Side-chain swaps in a minibinder against a squalene/phytoene synthase family protein

The target was a squalene/phytoene synthase family protein from an Alphaproteobacteria bacterium.

Target sequence: MGGQALSTCGQIVRDHDRDRFLLSMFAPPETREALWALFAYNHELAKTREVVSDSTLGLIRLQWWREAVWCVYENKAQPENAIIDALALAIKAHDLPRELFDTLAYAREFDLENVSPGNLEGLLNYADFTSTPLMKLAVKVTGNDPEMEPVYPVAVNYALAGILRAVPAHAGQGRCYLPEDLMVKHILTREKLFLFERQAGLPGLLAEIAGAQTIGVRPNNIFLKASSVLAGLYFKHLRARKYNIFDPQYALEPPFKALRLTLATKFITF

Starting minibinder: MSAEEFEREFLAAIRRVRRRFFVGEESASPDKMSEFQRLMDELHEARREFRRTGDPRRLLEAIRRLE

In silico complex, binder last:
């Protein structure tokens, strides 16, 4: 793989979702192009807010992706697009359900509203709807029944870890996914967050959100297992750094991430 | 219903669905994702049908179900 040119989807994932590219290396090699198609699709949806000039254009863009996928299922002429071409192969090879792709696109419409979740449950629903459908698709691609795996707790843990890690980047984009009621409880404001001002309550708020992760999840599917391990590494890193995510000396990456992921994934039995 | 009025009502309905699941308090439910997907699909299909036929009835029915 490293000595050959990557497909378009492989390049997108390597360049823009490096964690999922790393995780794909734990999957059987013959499944990787299908996984990369799923992750490239997810990336294109996730970046919508960043690449459009207003929310109306964002909704049009998300609808375009959803309808492009529908063309595959309806055996209609597809738009010329490398990601849609790869998705068509993955959908047919693995009998992937359309509604999971639809849900990913629908959930991303929330990104365009410039509001935060109202409470922790709202954040957990966002994490679920933007992550679980993708994880279900990935489990099915890698040869297991998603209904027989603990997809929900792994997917939500993974998404929460990502959301917590992304707080400074989101703030730089004028985005905030921290629940409004928790911000009030911990005496935080969006205005100070977007200015990168230190707020004494931020570590406590992040710790409270991290406390919503499901502990002791034991998946059998290798991709899901690796994803769970990686989420755990990010949560451990946040805790070890006392959730001081705006500290200039805070390293966002766990030390030895790839090695620890490999050792834990290969030697943790379920 | 004018095209402009339809779009205004459609966007208001879409916003109401997203606020139900992400802004308001929602108890845990194993069917939450399916309900979200169904509501969003109905609204977007109503918009597709209005654009094809001019008939707003699917949107009006979908809004009623949100109430």
């Amino acid at each position: 793989m490293g000595g050959q040119a990557l497909s378009t989807c492989g390049q997108i994932v390597r360049d823009h979702d490096r964690d999922r590219f790393l995780l794909s290396m734990f999957a059987p090699p013959e499944t990787r192009e299908a996984l990369w198609a799923l992750f490239a699709y997810n990336h294109e949806l996730a970046k919508t807010r960043e690449v459009v000039s207003d929310s109306t254009l964002g909704l049009i863009r998300l609808q375009w992706w959803r309808e492009a996928v529908w063309c595959v299922y309806e055996n209609k002429a597809q738009p010329e697009n490398a990601i849609i071409d790869a998705l068509a192969l993955a959908i047919k090879a693995h009998d992937l359900p359309r509604e999971l792709f639809d849900t990913l696109a629908y959930a991303r419409e929330f990104d365009l509203e410039n509001v935060s979740p109202g409470n922790l449950e709202g954040l957990l629903n966002y994490a679920d709807f933007t992550s679980t459908p993708l994880m279900k698709l990935a489990v099915k691609v890698t040869g297991n029944d998603p209904e027989m795996e603990p997809v929900y707790p792994v997917a939500v843990n993974y998404a929460l870890a990502g959301i917590l890690r992304a707080v400074p980047a989101h703030a730089g984009q004028g985005r905030c996914y921290l629940p409004e009621d928790l911000m009030v409880k911990h005496i935080l404001t969006r205005e100070k967050l977007f200015l990168f001002e230190r707020q004494a309550g931020l570590p406590g708020l992040l710790a409270e959100i991290a406390g919503a992760q499901t502990i002791g999840v034991r998946p059998n599917n290798i991709f899901l297992k690796a994803s769970s391990v990686l989420a755990g590494l990010y949560f451990k890193h946040l805790r070890a750094r006392k959730y001081n995510i705006f500290d200039p000396q805070y390293a966002l990456e766990p030390p030895f991430k790839a090695l620890r992921l490999t050792l834990a994934t290969k030697f943790i039995t379920f | 219903m004018s095209a402009e009025e339809f779009e205004r009502e459609f966007l208001a309905a879409i916003r109401r669905v997203r606020r139900r699941f992400f802004v308001g308090e929602e108890s845990a439910s194993p069917d939450k994702m399916s309900e979200f997907q169904r509501l969003m699909d109905e609204l977007h299909e109503a918009r597709r049908e209005f654009r094809r036929t001019g008939d707003p009835r699917r949107l009006l029915e979908a809004i009623r179900r949100l109430e």

Every structure and every effect on binding described here was predicted by computer, and none was measured.

The first variant paired F22→D in the binder's first helix with E45→L in its second. F22 had rested against target F110, N125, Y126 and F129, while E45 only grazed target W70. The pair was predicted to be neutral and was not kept. D22 held on to a backbone hydrogen bond with target G118 but lost the ring's packing, and L45 still only grazed W70. New contacts elsewhere, including a salt bridge from binder R51 to target E67, may have offset the loss.

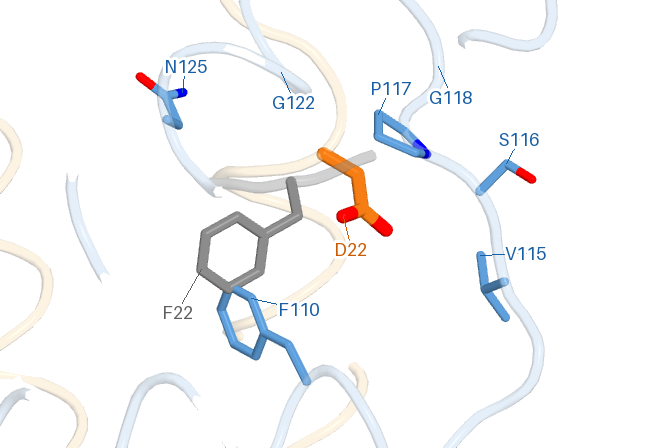
F22→D near target F110, G118 and N125, with the old side chain in gray, the new one in orange and target residues in blue. Here and below, any dashes link polar atoms that lie close in one sampled model; the description keeps to bonds found in a majority of the models.

A28→D changed a binder loop residue that had no lasting contact with the target. This swap was predicted to improve binding, and the variant became the running best. D28 made no lasting contact either, although binder Q37 now leaned on target E99. The contacts do not really explain the gain; an effect on the loop's shape is one possibility.

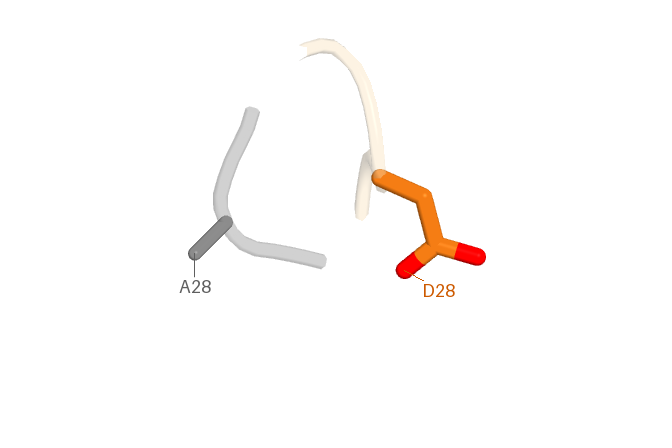
A28→D, with the old binder laid onto the new pose and no target residue near enough to draw.

A3→P sat at the start of the binder's first helix, where the alanine did not engage the target. The variant ranked level with the running best, so A3 stayed. The proline also remained out of contact, and proline is often tolerated in the first turn of a helix.

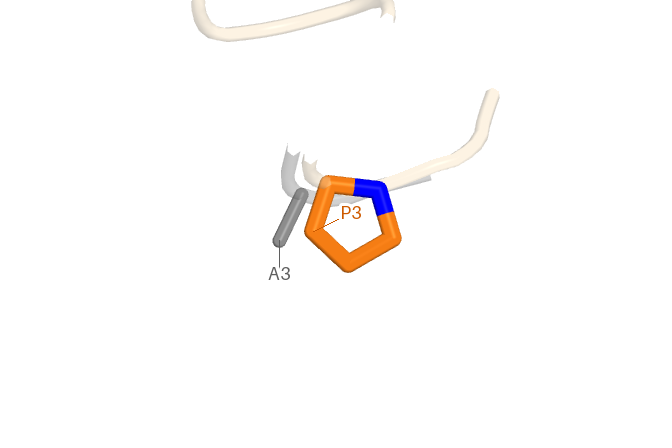
A3→P, with no target residue near enough to draw.

In the binder's second helix, F36→N replaced a ring that lay against target Y106, A107 and F129. The variant was expected to be a far weaker binder and was dropped. It could not be placed on the target with confidence, so there were no new contacts to interpret. A small polar amide was probably a poor substitute for phenylalanine on this largely hydrophobic patch.

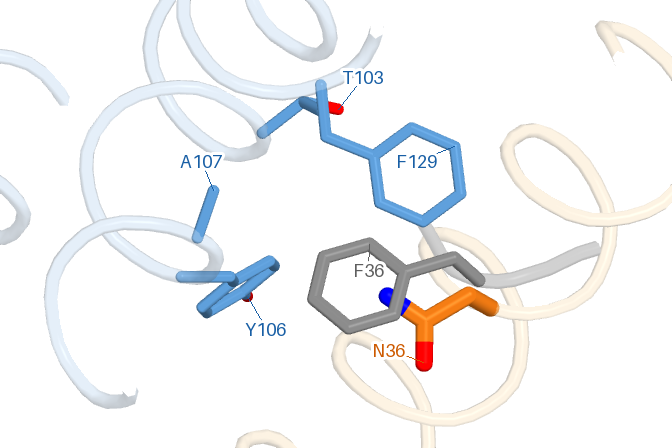
F36→N laid onto the earlier pose, beside target T103, Y106, A107 and F129.

The next variant combined I14→L in the first helix, E26→R in the loop and M33→Y in the second helix. I14 had brushed target E109, E26 had sat against the like-charged target E121, and M33 had nestled among target T103, F129, T132 and P133. The combination underperformed in silico and was discarded. L14 reached target L59, R26 found no stable partner, and Y33 kept the methionine's contacts except T132. A rigid ring may fit there less well than a flexible chain, but the three swaps were not separated.

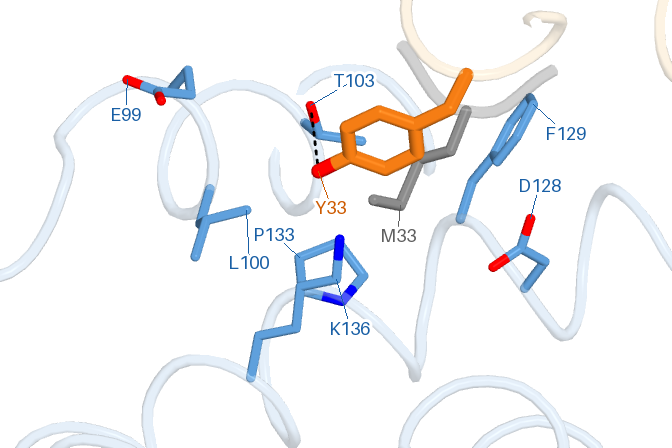
M33→Y among target T103, D128, F129 and P133.

V23→L in the loop came with H44→D in the second helix. V23 had a backbone hydrogen bond to target G118, and H44 hydrogen-bonded to target R66 and E109 while lying against R66 and Y106. Predicted binding was about unchanged, and neither swap was carried forward. L23 touched target F110 and D44 formed a salt bridge with R66, which plausibly balanced the lost hydrogen bonds and ring packing.

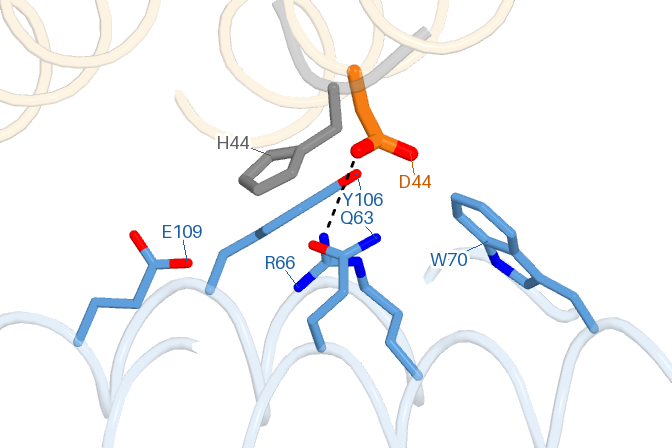
H44→D beside target R66, Y106 and E109.

Two loop swaps, V23→G and E26→S, trimmed the valine whose backbone bonded to target G118 and the glutamate next to target E121. This variant ranked higher and took over as the running best. G23 and S26 made only glancing contact with those same partners. Relief of the repulsion between the glutamates is a reasonable guess, as is extra backbone freedom from glycine. E26→R had also removed that repulsion without an overall gain, though alongside different swaps.

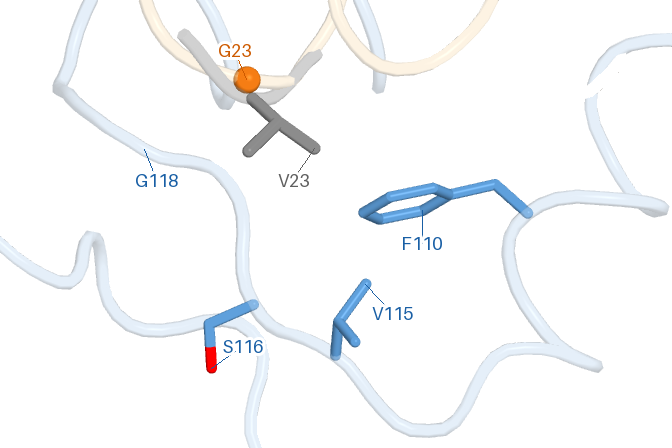
V23→G near target F110, V115, S116 and G118.

R18→L in the first helix was tried with Q37→L and H44→Y in the second. R18 had formed salt bridges with target E109 and E113 and touched F110, Q37 had leaned on target E99, and H44 had contacted target R66, Y106 and E109. Together the swaps were predicted to be beneficial, and all three entered the running best. L18 lay against E109, F110 and E113, and L37 added Y106 to its E99 contact. Y44 fitted against target Q63, Y106 and E109, keeping a hydrogen bond to E109. More nonpolar packing around the target's aromatic rings may have outweighed the lost salt bridges, but no single swap can take the credit.

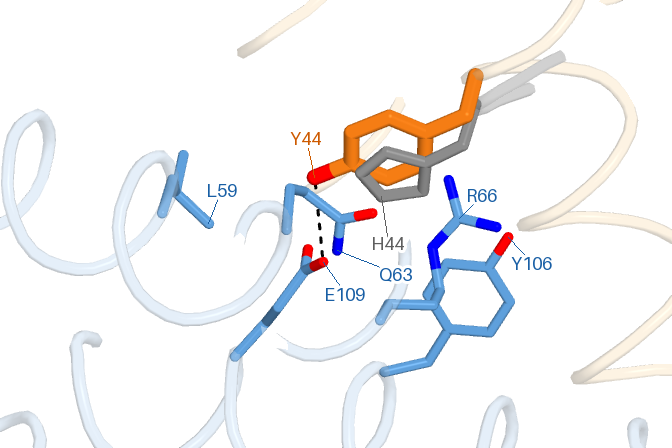
H44→Y among target Q63, R66, Y106 and E109.

D41→Y altered a second-helix aspartate that touched and hydrogen-bonded to target Y106, close to the like-charged target D102. The swap was predicted to impair binding severely and was rejected. The binder adopted a different pose, with Y41 against target D54, T56 and I60 and hydrogen-bonded to D54. The large ring probably could not be accommodated in the original arrangement, whatever was gained by removing a charge near D102.

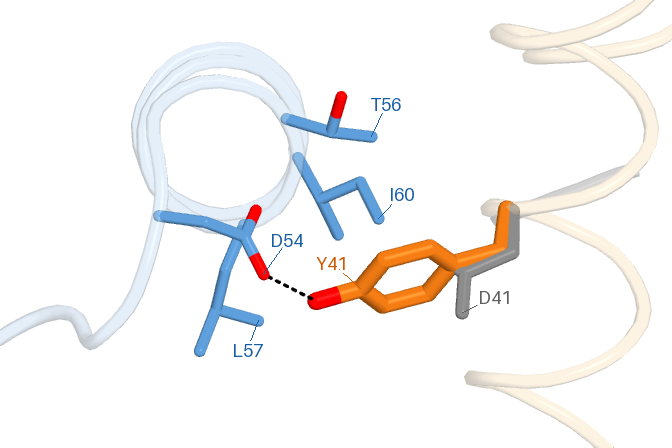
D41→Y with target D54, T56 and I60, the old binder laid onto the new pose.

Another variant joined G24→H in the loop to F36→W and Y44→L in the second helix. G24 had a backbone hydrogen bond to target N119, F36 covered target Y106, A107 and F129, and Y44 met target Q63, Y106 and E109. It ranked far lower, leaving the running best in place. H24 added contacts with target G118 and E180, W36 kept the same neighbors, and L44 touched target R66 and Y106 but lost the bond to E109. These contacts hardly account for so large a drop. Crowding by tryptophan or strain from replacing a loop glycine might have contributed.

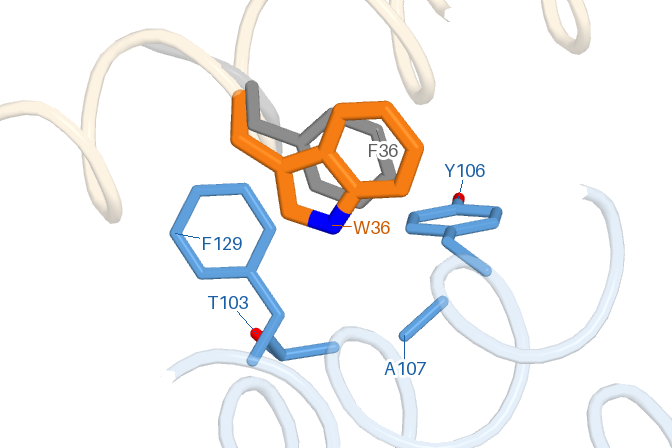
F36→W against target T103, Y106, A107 and F129.

L37→K and Y44→S both fell in the second helix, where the leucine touched target E99 and Y106 and the tyrosine touched target Q63, Y106 and E109. In silico the variant performed about as well as the running best, and it was not adopted. K37 kept the leucine's neighbors and added a salt bridge to target D102, while S44 hydrogen-bonded to target R66. Either these polar contacts made up for the missing ring, or the ring was contributing less than it appeared to.

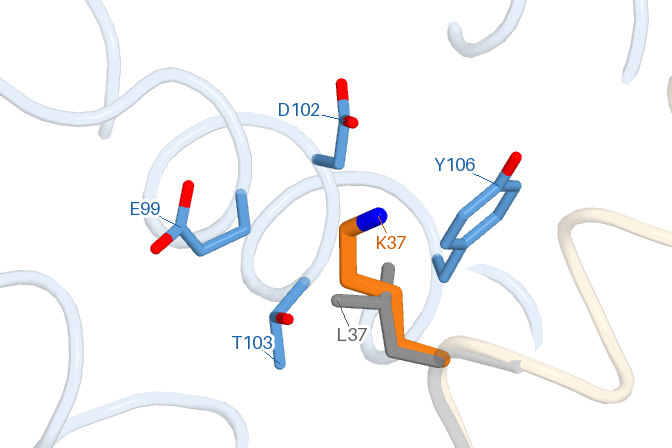
L37→K beside target E99, D102 and Y106.

F22→E was then combined with K32→R in the second helix. F22 still lay against target F110, N125, Y126 and F129, and K32 paired with target E121 while touching F129. The outcome was predicted to be strongly deleterious, and both swaps were dropped. No reliable bound arrangement emerged. Placing a charge among aromatic rings is the obvious suspect, yet F22→D had been tolerated earlier. Any such penalty would therefore have to depend on side-chain length or on the rest of the binder.

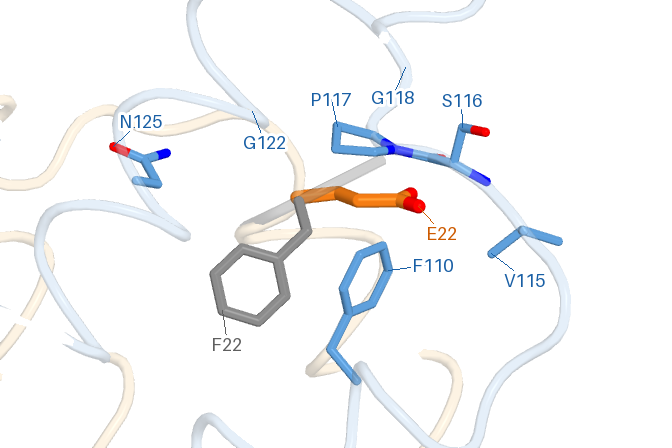
F22→E laid onto the earlier pose, near target F110, G118 and N125.

R15→T and F21→Y in the first helix were tested with F36→H. R15 had a salt bridge to target E113, F21 touched target F129 and bonded through its backbone to N125, and F36 sat on target Y106, A107 and F129. A weaker binder was expected from this set, so it was left behind. T15 hydrogen-bonded to E113, Y21 behaved like the phenylalanine, and H36 lost A107. Binder K32 and M33 also lost some packing. A more polar residue at position 36 is a likely cause, in keeping with F36→N, though it was not isolated here.

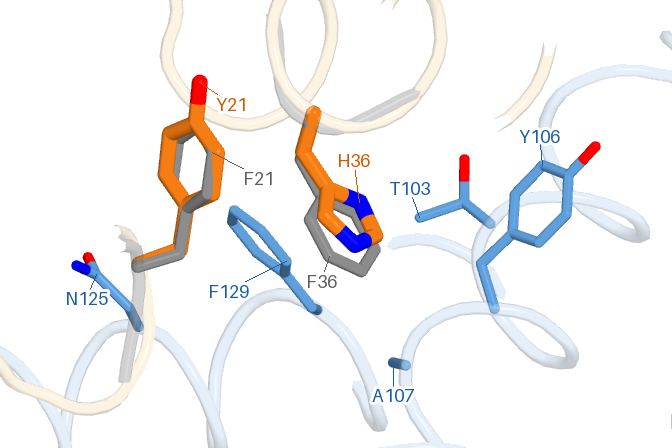
F36→H and F21→Y with target Y106, A107, N125 and F129.

R15→Q and K32→R changed the binder residues that formed salt bridges with target E113 and E121, respectively. The ranking hardly moved, and the running best stood. Q15 still touched E113, now with a hydrogen bond, while R32 kept the bridge to E121 but lost the lysine's contact with target F129. This suggests that position 15 did not need a charge, and it makes K32→R the less likely culprit in the variant with F22→E.

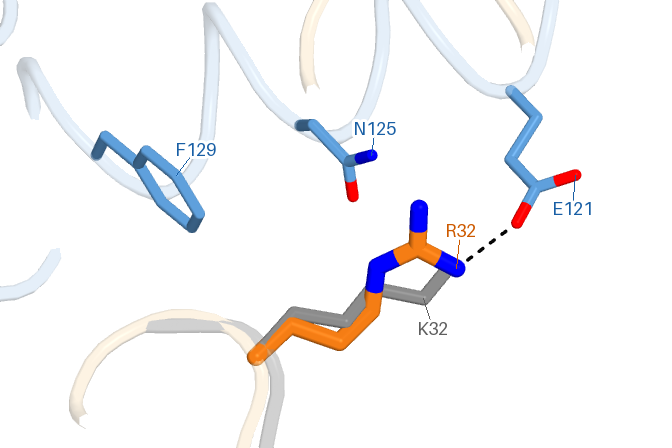
K32→R near target E121, N125 and F129.

F22→W enlarged the ring lying on target F110, N125, Y126 and F129, while D41→S shortened the side chain bonded to target Y106. The pair ranked lower and was not retained. W22 kept F110 and Y126 but traded N125 and F129 for target S116, P117 and G122, and S41 scarcely reached Y106. Either the shifted ring or the lost hydrogen bond could have been responsible.

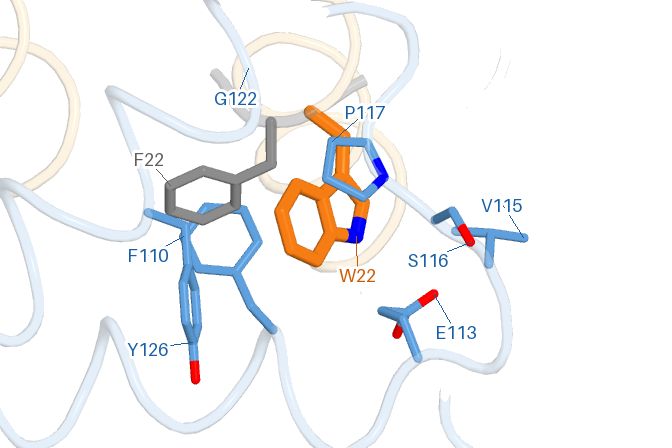
F22→W among target F110, S116, P117, G122 and Y126.

K32→M, on its own, replaced the lysine that paired with target E121 and touched F129. It was predicted to be neutral, and the lysine stayed. M32 kept the F129 contact without the salt bridge, which suggests that this charge pair added little.

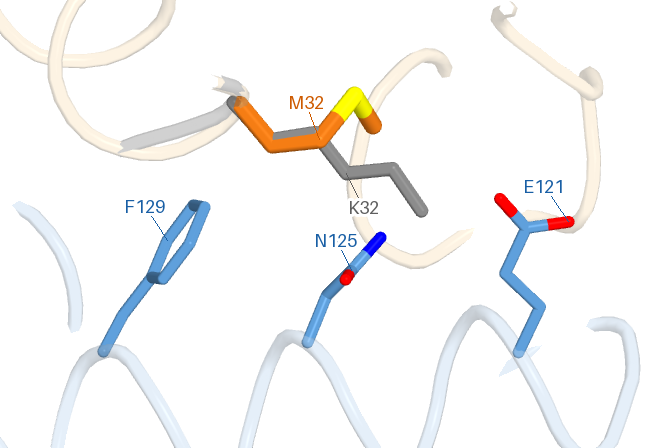
K32→M beside target E121, N125 and F129.

The best design overall carried R18→L, V23→G, E26→S, A28→D, Q37→L and H44→Y. It ranked far higher than the starting minibinder, and its interface was predicted with confidence.

Final sequence: MSAEEFEREFLAAIRRVLRRFFGGESSDSPDKMSEFLRLMDELYEARREFRRTGDPRRLLEAIRRLE

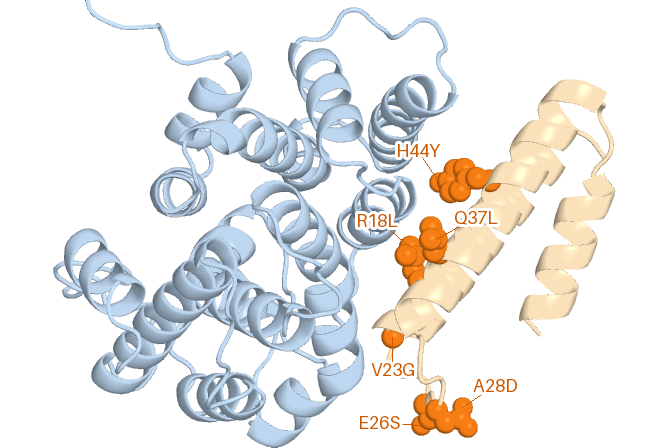
The whole final complex, with the target in pale blue, the binder in pale orange and the side chains that differ from the start as orange spheres.

For this target, the predictions favored a binder that covers the aromatic surface of target Y106, F110, Y126 and F129 with well-fitting nonpolar side chains, here binder L18, F21, F22, M33, F36, L37 and M40. The clearest preference was for phenylalanine at binder position 36, since every variant that changed it ranked lower. Phenylalanine at 22 and methionine at 33 were the safer choices, on less direct evidence. At 41 the predictions favored aspartate, hydrogen-bonded to target Y106, despite the neighboring negative charge.

Binder positions 15, 32, 37 and 44 were more permissive. Glutamine served at 15, methionine or arginine at 32, and lysine at 37, while the residues tolerated at 44 all made a polar contact with target R66 or E109. In the loop, the predictions favored D28 and the pairing of G23 with S26, with G24 left in place. They argued against a polar residue at 36 or a bulky ring at 41 and, less certainly, against glutamate at 22 or tryptophan at either 22 or 36.